# Shaping a nanobody interface against SepF

The target was the cell division protein SepF from a Candidatus Lokiarchaeota archaeon, possibly just one domain of it.

Target sequence: MKITAEEKQVNPPVYIRKLELQDQRDLKHISENLAKNRILFVQTRLFFEQHQHDLITLKNTMNKLKQICMRHGGSVGRIGDDILVLTPNDQIKLY

Starting nanobody: EVQLVESGGGLVQAGGSLRLSCAASGFLLRRAYTTWYRQAPGKEREWVAAILLYGRTNYADSVKGRFTISRDNSKNTVYLQMNSLKPEDTAVYYCNVYGLSEDVDVVDYWGQGTQVTVSS

A model of the two together, with the target as the first chain:
């Protein structure tokens, strides 16, 4: 059996993308990027600044973000003060 | 556990000054958004001033130019310097802190309040 050049490409590249979270409308874009197996760094500064008087919206949106990531098999973690890292599947783990 | 303790209230003559403190334990204020609210008897609680991540500040129109919010990260404390006080500033002042926990939950903490009374 011969191994072709296409079979030698065992691991396609994994991309890292930085995204901004401003409100719930951004969640679809985040989900689409996770579906493409991308690692996401999500800046949350504007989200908290734009909704500072609406804790219900803040909590609901963050819970939905975590649910989206979990549905893809990924995890959510913090980096620094205002950036989240989201992994797109259960093979890339945060610890 | 997280605790917020407000202090610095009291009775002051109109035109005077007070400095309120909001000291936190169990949570780092540099990683949070801190807001002062006030509530006068028989009135709804109103927003007064906020300090955001990286130190950006915002004020209600009624206090601009008279009040200054600041944060001392070494003491894990937020201050509200209140100058040129008016009887209309009489209220219980509350410190509110919100942000993300280490488990990526939105958290919201309130202090018990400190009374400010401005006499004519």
């Amino acid at each position: 059996m011969k191994i072709t050049a296409e079979e030698k490409q065992v691991n396609p590249p994994v991309y890292i993308r930085k995204l901004e979270l401003q409100d719930q409308r951004d969640l679809k874009h985040i989900s689409e990027n996770l579906a493409k197996n991308r690692i996401l760094f999500v800046q949350t500064r504007l989200f908290f600044e734009q909704h500072q008087h609406d804790l219900i919206t803040l909590k609901n949106t963050m819970n939905k973000l975590k649910q989206i990531c979990m549905r893809h098999g990924g995890s959510v973690g913090r980096i620094g003060d205002d950036i989240l890292v989201l992994t797109p599947n259960d093979q890339i783990k945060l610890y | 556990e997280v605790q917020l303790v407000e202090s610095g209230g009291g009775l002051v003559q109109a035109g005077g000054s007070l400095r309120l403190s909001c000291a936190a334990s169990g949570f780092l204020l540099r990683r949070a958004y801190t807001t002062w609210y006030r509530q006068a008897p028989g009135k709804e609680r109103e927003w007064v001033a906020a300090i955001l991540l990286y130190g950006r500040t915002n004020y209600a129109d009624s206090v601009k130019g008279r009040f200054t919010i600041s944060r001392d990260n070494s003491k894990n404390t937020v201050y509200l310097q209140m100058n040129s006080l008016k009887p209309e500033d009489t209220a219980v002042y509350y410190c509110n802190v919100y942000g993300l926990s280490e488990d990526v939950d939105v958290v919201d903490y309130w202090g018990q309040g400190t009374q400010v009374t401005v006499s004519s």

The site combined a helical face of SepF (including F48, L58, M62 and K66) with strand residues V76, R78 and L84, loop residues Q52 and H53, and an acidic pair, D81 and D82. The nanobody's CDR3 lay across the hydrophobic part, while CDR1 and CDR2 met the charged edge. Numbering is sequential along each chain, with no antibody scheme applied.

All structures and binding effects here are computed estimates that would need experimental confirmation. Every swap was made in the nanobody, and each design was compared with the baseline, the best design up to that point.

## CDR2 and the charged patches

The first design swapped L to Y at position 52 and Y to R at position 54. L52 had rested against the target's E49, while Y54 had contacted R45 and hydrogen-bonded to D82. The pair was predicted to be favorable for binding and became the baseline. Y52 added a hydrogen bond to the target's Q52, and R54 formed a salt bridge with D82, despite lying near R45. Either polar contact could explain the gain.

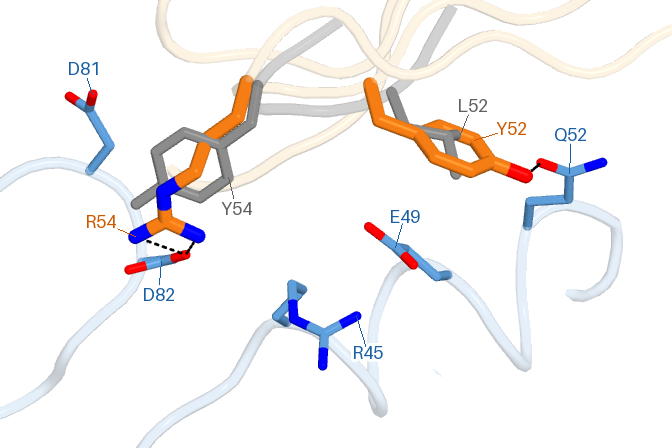
L to Y at 52 and Y to R at 54 near the target's E49, Q52 and D82, with old side chains gray, new ones orange and target residues blue. These views use one predicted model apiece and draw its polar contacts as dashes; a bond that most other predictions lack is treated as absent in the text.

Consider next two CDR3 swaps, D to W at position 103 and D to Y at position 105. D103 had only grazed the target's K66, whereas D105 had formed a salt bridge with it. Predicted binding worsened sharply. W103 remained peripheral and Y105 leaned on K66, suggesting that large rings were poor substitutes for polar groups beside this lysine.

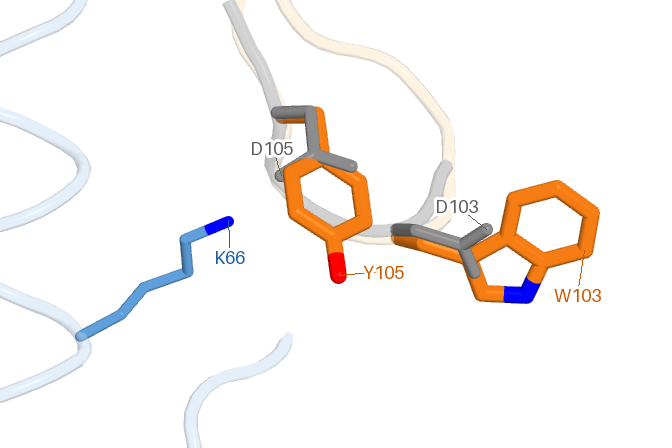
D to W at 103 and D to Y at 105 beside the target's K66.

Back in CDR2 came L to E at position 53 and R to N at position 54. L53 had sat against the target's D81 and D82, with R54 paired to D82. The computed consequence for complex formation was a loss. The pose shifted: E53 found the target's R78 but lay near the like-charged D81, and the D82 salt bridge disappeared. Making this loop more negative probably suited the acidic pair poorly.

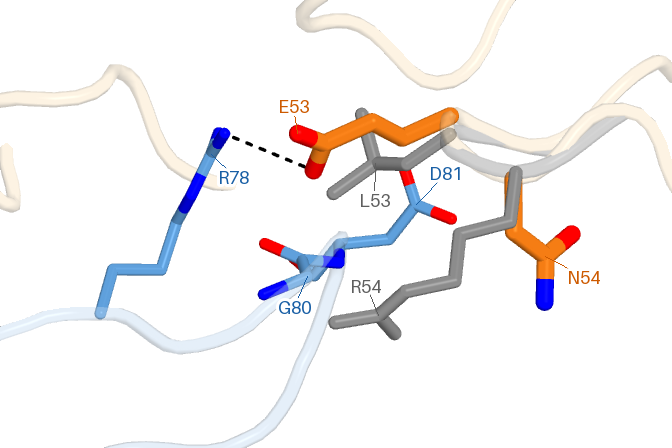
L to E at 53 and R to N at 54 near the target's R78 and D81, with the old binder laid onto the new pose.

## CDR3 on the hydrophobic face

Another design swapped V to I at position 104 and V to L at position 106. V104 had nestled among the target's M62, V76, G77 and L84, and V106 among F48, L58, K59 and M62. This form was predicted to perform worse than the baseline. Neither replacement retained contact with M62, and the nanobody's E102 lost its salt bridge to R78. Even slightly larger side chains seemed to unseat the loop.

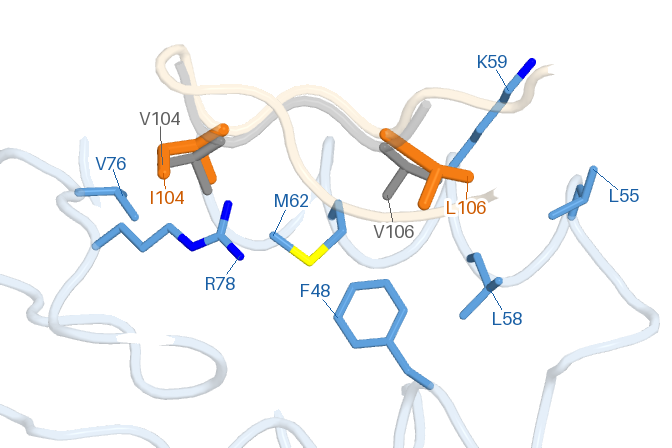
V to I at 104 and V to L at 106 among the target's F48, L58, M62 and V76.

G to P at position 99 came with V to Y at position 104. G99 had skimmed the target's F48, and V104 had occupied the patch by M62 and V76. Predicted affinity stood far below the baseline's. No reliable pose emerged, so contacts could not explain why. Proline might have constrained the loop, or tyrosine might have been too large.

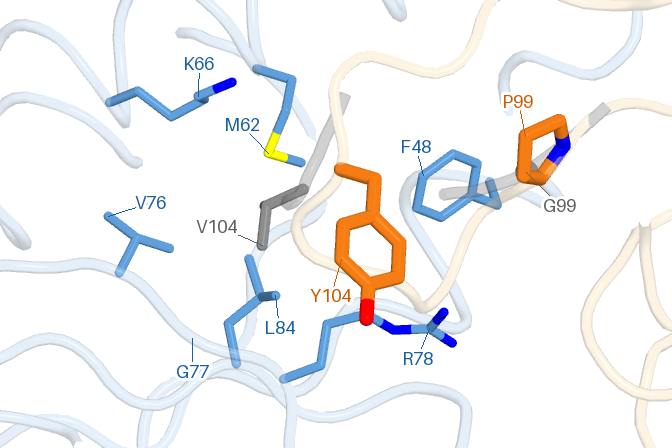
G to P at 99 and V to Y at 104, laid onto the earlier pose near the target's F48, M62 and V76.

## CDR1, CDR2 and the rim of the site

Next came Y to M at position 52 and L to V at position 53, replacing the contacts of Y52 with the target's E49 and Q52, and of L53 with D81 and D82. Calculations indicated that the pair was roughly neutral toward complex formation, and the baseline stayed. Both new residues touched the same partners, though M52 made no hydrogen bond. Reaching Q52 may have mattered more than bonding to it.

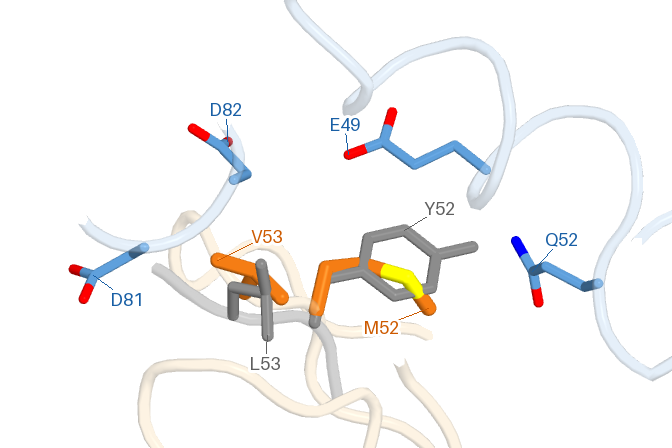
Y to M at 52 and L to V at 53 beside the target's E49, Q52, D81 and D82.

R to S at position 30 and D to N at position 105 replaced two salt-bridging residues, partners of the target's D81 and K66 respectively. The combination was predicted to be favorable for binding and was carried forward. S30 hardly reached D81, but the nanobody's R31 kept its bridge there and gained a hydrogen bond to the target's G80 backbone. N105 hydrogen-bonded to K66. Apparently neither original bridge was essential, although the source of the gain was unclear.

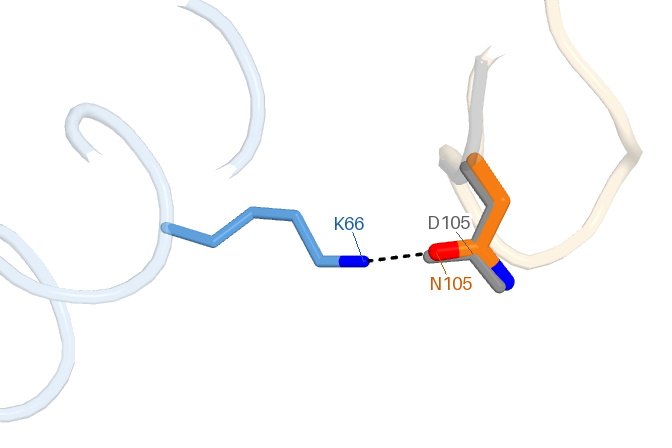
D to N at 105 beside the target's K66.

Consider R to Y at position 31 with Y to N at position 33. R31 had bound the target's D81 and G80, while Y33 had rested on F48. Modelled binding worsened greatly. Y31 lay against R78 and bonded to it through the backbone, and N33 scarcely met F48. Losing CDR1's remaining salt bridge to D81 was a plausible cause.

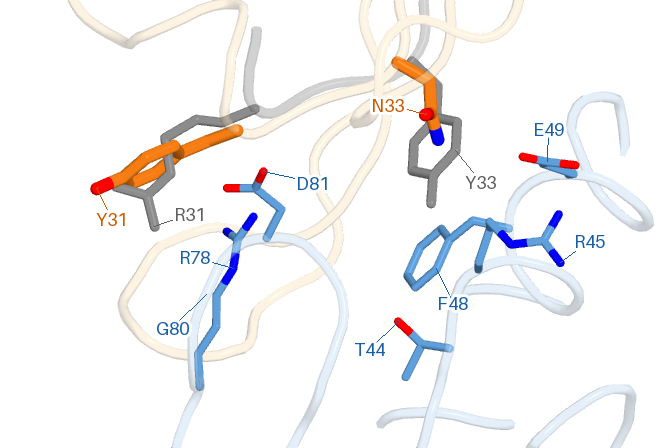
R to Y at 31 and Y to N at 33 near the target's F48, R78 and D81.

S to N at position 30 accompanied Y to I at position 52. S30 had been marginal to the target's D81, while Y52 had engaged E49 and Q52. The predicted consequence was a large loss. N30 stayed marginal, I52 only brushed E49, and the nanobody's R31 lost its D81 bridge. Short, branched isoleucine probably lacked the reach of tyrosine or methionine.

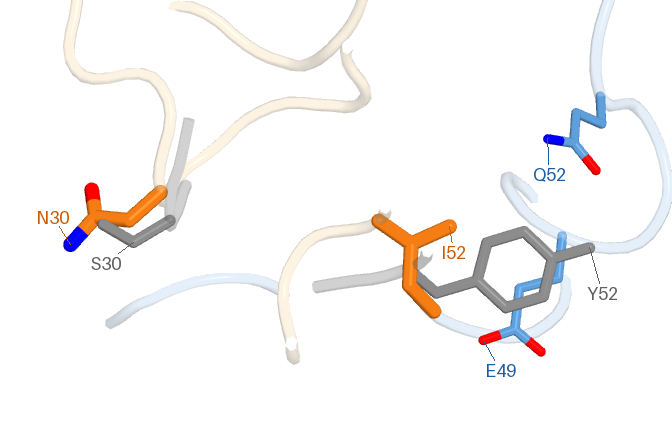
S to N at 30 and Y to I at 52, with the target's E49 and Q52.

## The surface around F48

The following design swapped Y to L at position 98 and N to F at position 105. Y98 had contacted the target's F48, Q52 and L58 and hydrogen-bonded to the F48 backbone; N105 had bonded to K66. This form performed worse than the baseline in the predictions. L98 preserved the packing, but both hydrogen bonds vanished, and F105 made little contact. Those missing polar groups offered a likely explanation.

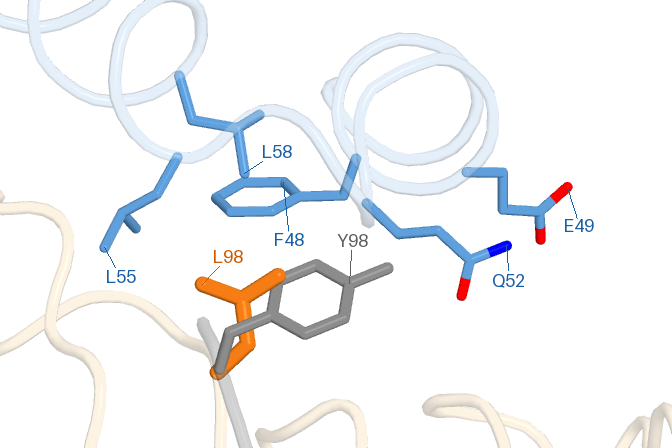
Y to L at 98 among the target's F48, Q52 and L58.

Y to T at position 33 was paired with L to P at position 53. The old residues had rested on the target's F48 and its acidic pair, respectively. Computed affinity fell well below the baseline's. T33 found no stable partner, P53 touched only D81, and the nanobody's R31 again lost its salt bridge. Proline may have distorted CDR2 beside the acidic pair.

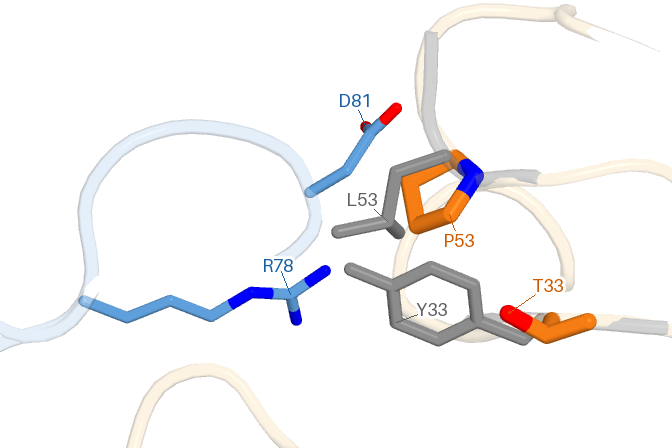
Y to T at 33 and L to P at 53 near the target's R78 and D81, with the old binder laid onto the new pose.

Then came Y to F at position 33 and L to F at position 100. Both old residues had touched the target's F48, and L100 had also met M62 and made a backbone hydrogen bond to R78. Calculations indicated that the swaps strongly disfavored complex formation. F33 kept F48 and F100 extended to T44 and L84, yet the nanobody's Y37 and Y98 lost hydrogen bonds. The larger ring at 100 may have displaced other parts of the interface.

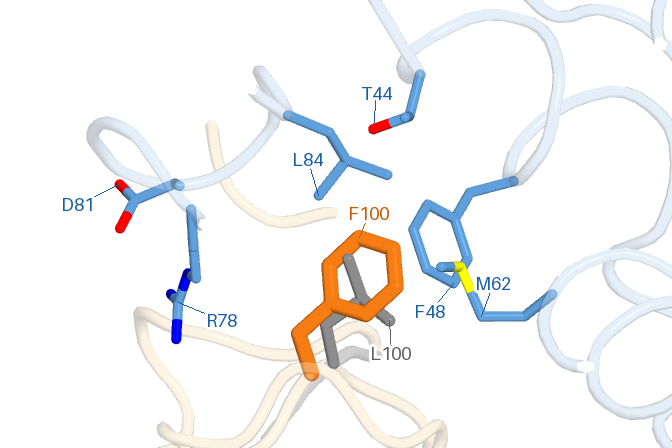
L to F at 100 among the target's T44, F48, M62 and L84.

L to W at position 100 came with D to Q at position 103, replacing the leucine by the target's F48, M62 and R78 and the aspartate at the fringe of K66. The pair was predicted to be highly unfavorable for binding. Q103 stayed peripheral. W100 spread widely but lost the backbone bond to R78, and the nanobody's V104 left M62. Crowding again seemed likely.

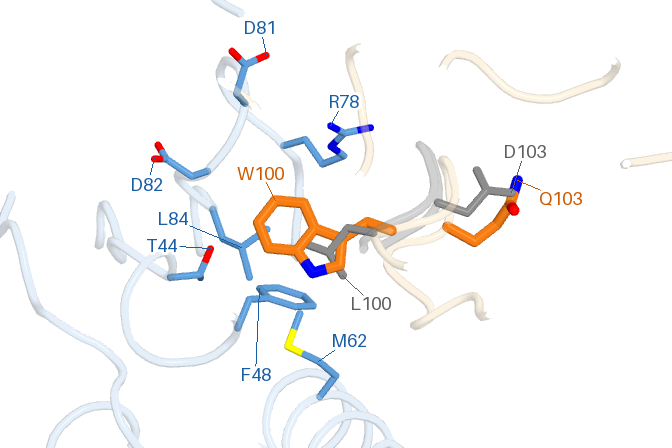
L to W at 100 and D to Q at 103, with the target's F48, M62, R78 and L84.

Consider also L to Q at position 100 with V to L at position 107. L100 had sat against the target's F48 and M62, whereas V107 had just skirted L55. Predicted binding worsened markedly. The pose was too uncertain to read contacts from, though a polar amide would plausibly suit leucine's hydrophobic surroundings poorly.

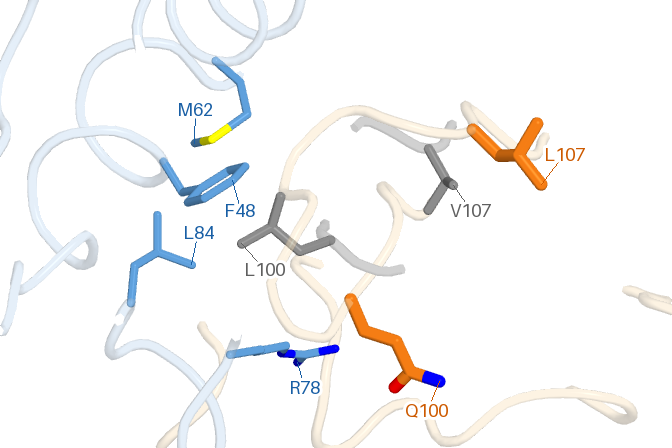
L to Q at 100 and V to L at 107, laid onto the earlier pose near the target's F48 and M62.

Y to N at position 33 returned, now with G to R at position 99. Y33 had leaned on the target's F48, which G99 had only grazed. The computed consequence was a gain, making this the baseline. N33 hardly touched F48 and R99 lay near the like-charged R78, so their own contacts did not explain it. Elsewhere, the nanobody's Y37 and Y52 gained contacts with the target's Q52. The earlier loss with N33 may therefore have come from replacing R31, unless R99 compensated here.

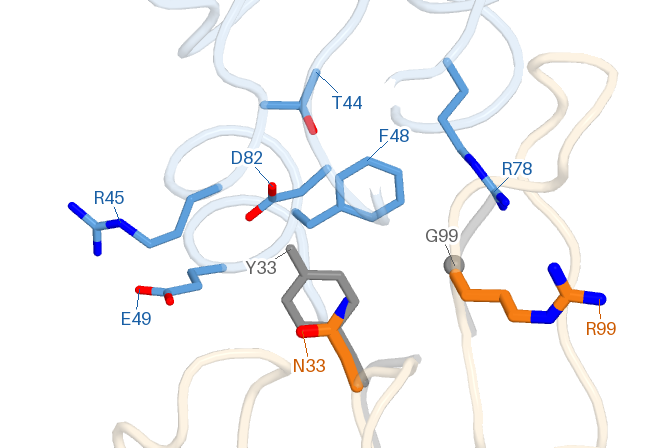
Y to N at 33 and G to R at 99 near the target's F48 and R78.

N to G at position 33 and S to E at position 101 replaced residues that had lightly touched the target's F48 and R78, respectively. This form was predicted to perform far worse than the baseline. E101 formed no salt bridge with R78. The target's Q52 traded its bonds with the nanobody's Y37 and Y52 for bonds with T34, T35 and I51, perhaps because glycine opened space for a less favorable arrangement.

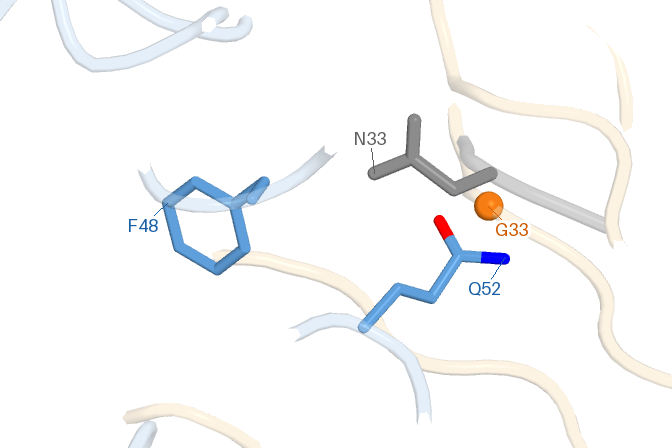
N to G at 33 near the target's F48 and Q52.

## The whole interface

The best design carried S30, N33, Y52, R54, R99 and N105. It was predicted to bind far better than the starting nanobody, with a confidently modelled interface.

Final sequence: EVQLVESGGGLVQAGGSLRLSCAASGFLLSRANTTWYRQAPGKEREWVAAIYLRGRTNYADSVKGRFTISRDNSKNTVYLQMNSLKPEDTAVYYCNVYRLSEDVNVVDYWGQGTQVTVSS

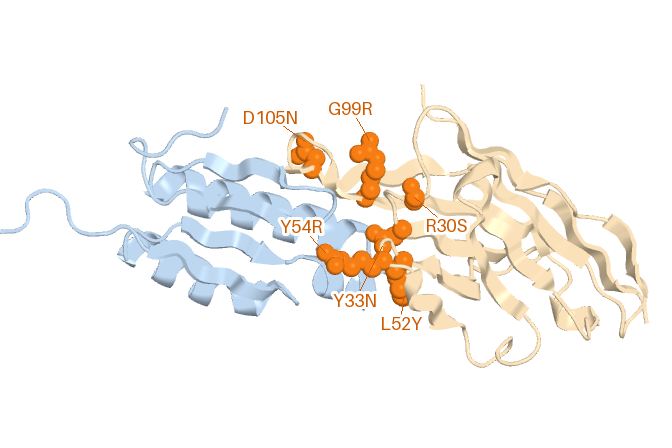
The final complex, with the target pale blue, the binder pale orange and side chains that differ from the start as orange spheres.

The predictions favored a hydrophobic core of modest side chains: the binder's L100, V104 and V106 against the target's F48, M62 and their neighbors, with Y98 adding packing and a backbone-directed hydrogen bond. Around that core, they favored arginines at binder positions 31, 54 and 56, facing the target's D81, D82 and E49. Position 52 suited a side chain long enough to reach the target's Q52, position 53 leucine or valine, and position 105 a small polar partner for K66.

Because swaps came in pairs, individual effects remained inferences. Still, the predictions argued against extra bulk at 100, 104 and 106, a polar residue at 100, aromatics at 105, proline at 53 or 99, an acid beside the target's D81, and the loss of the binder's R31 salt bridge.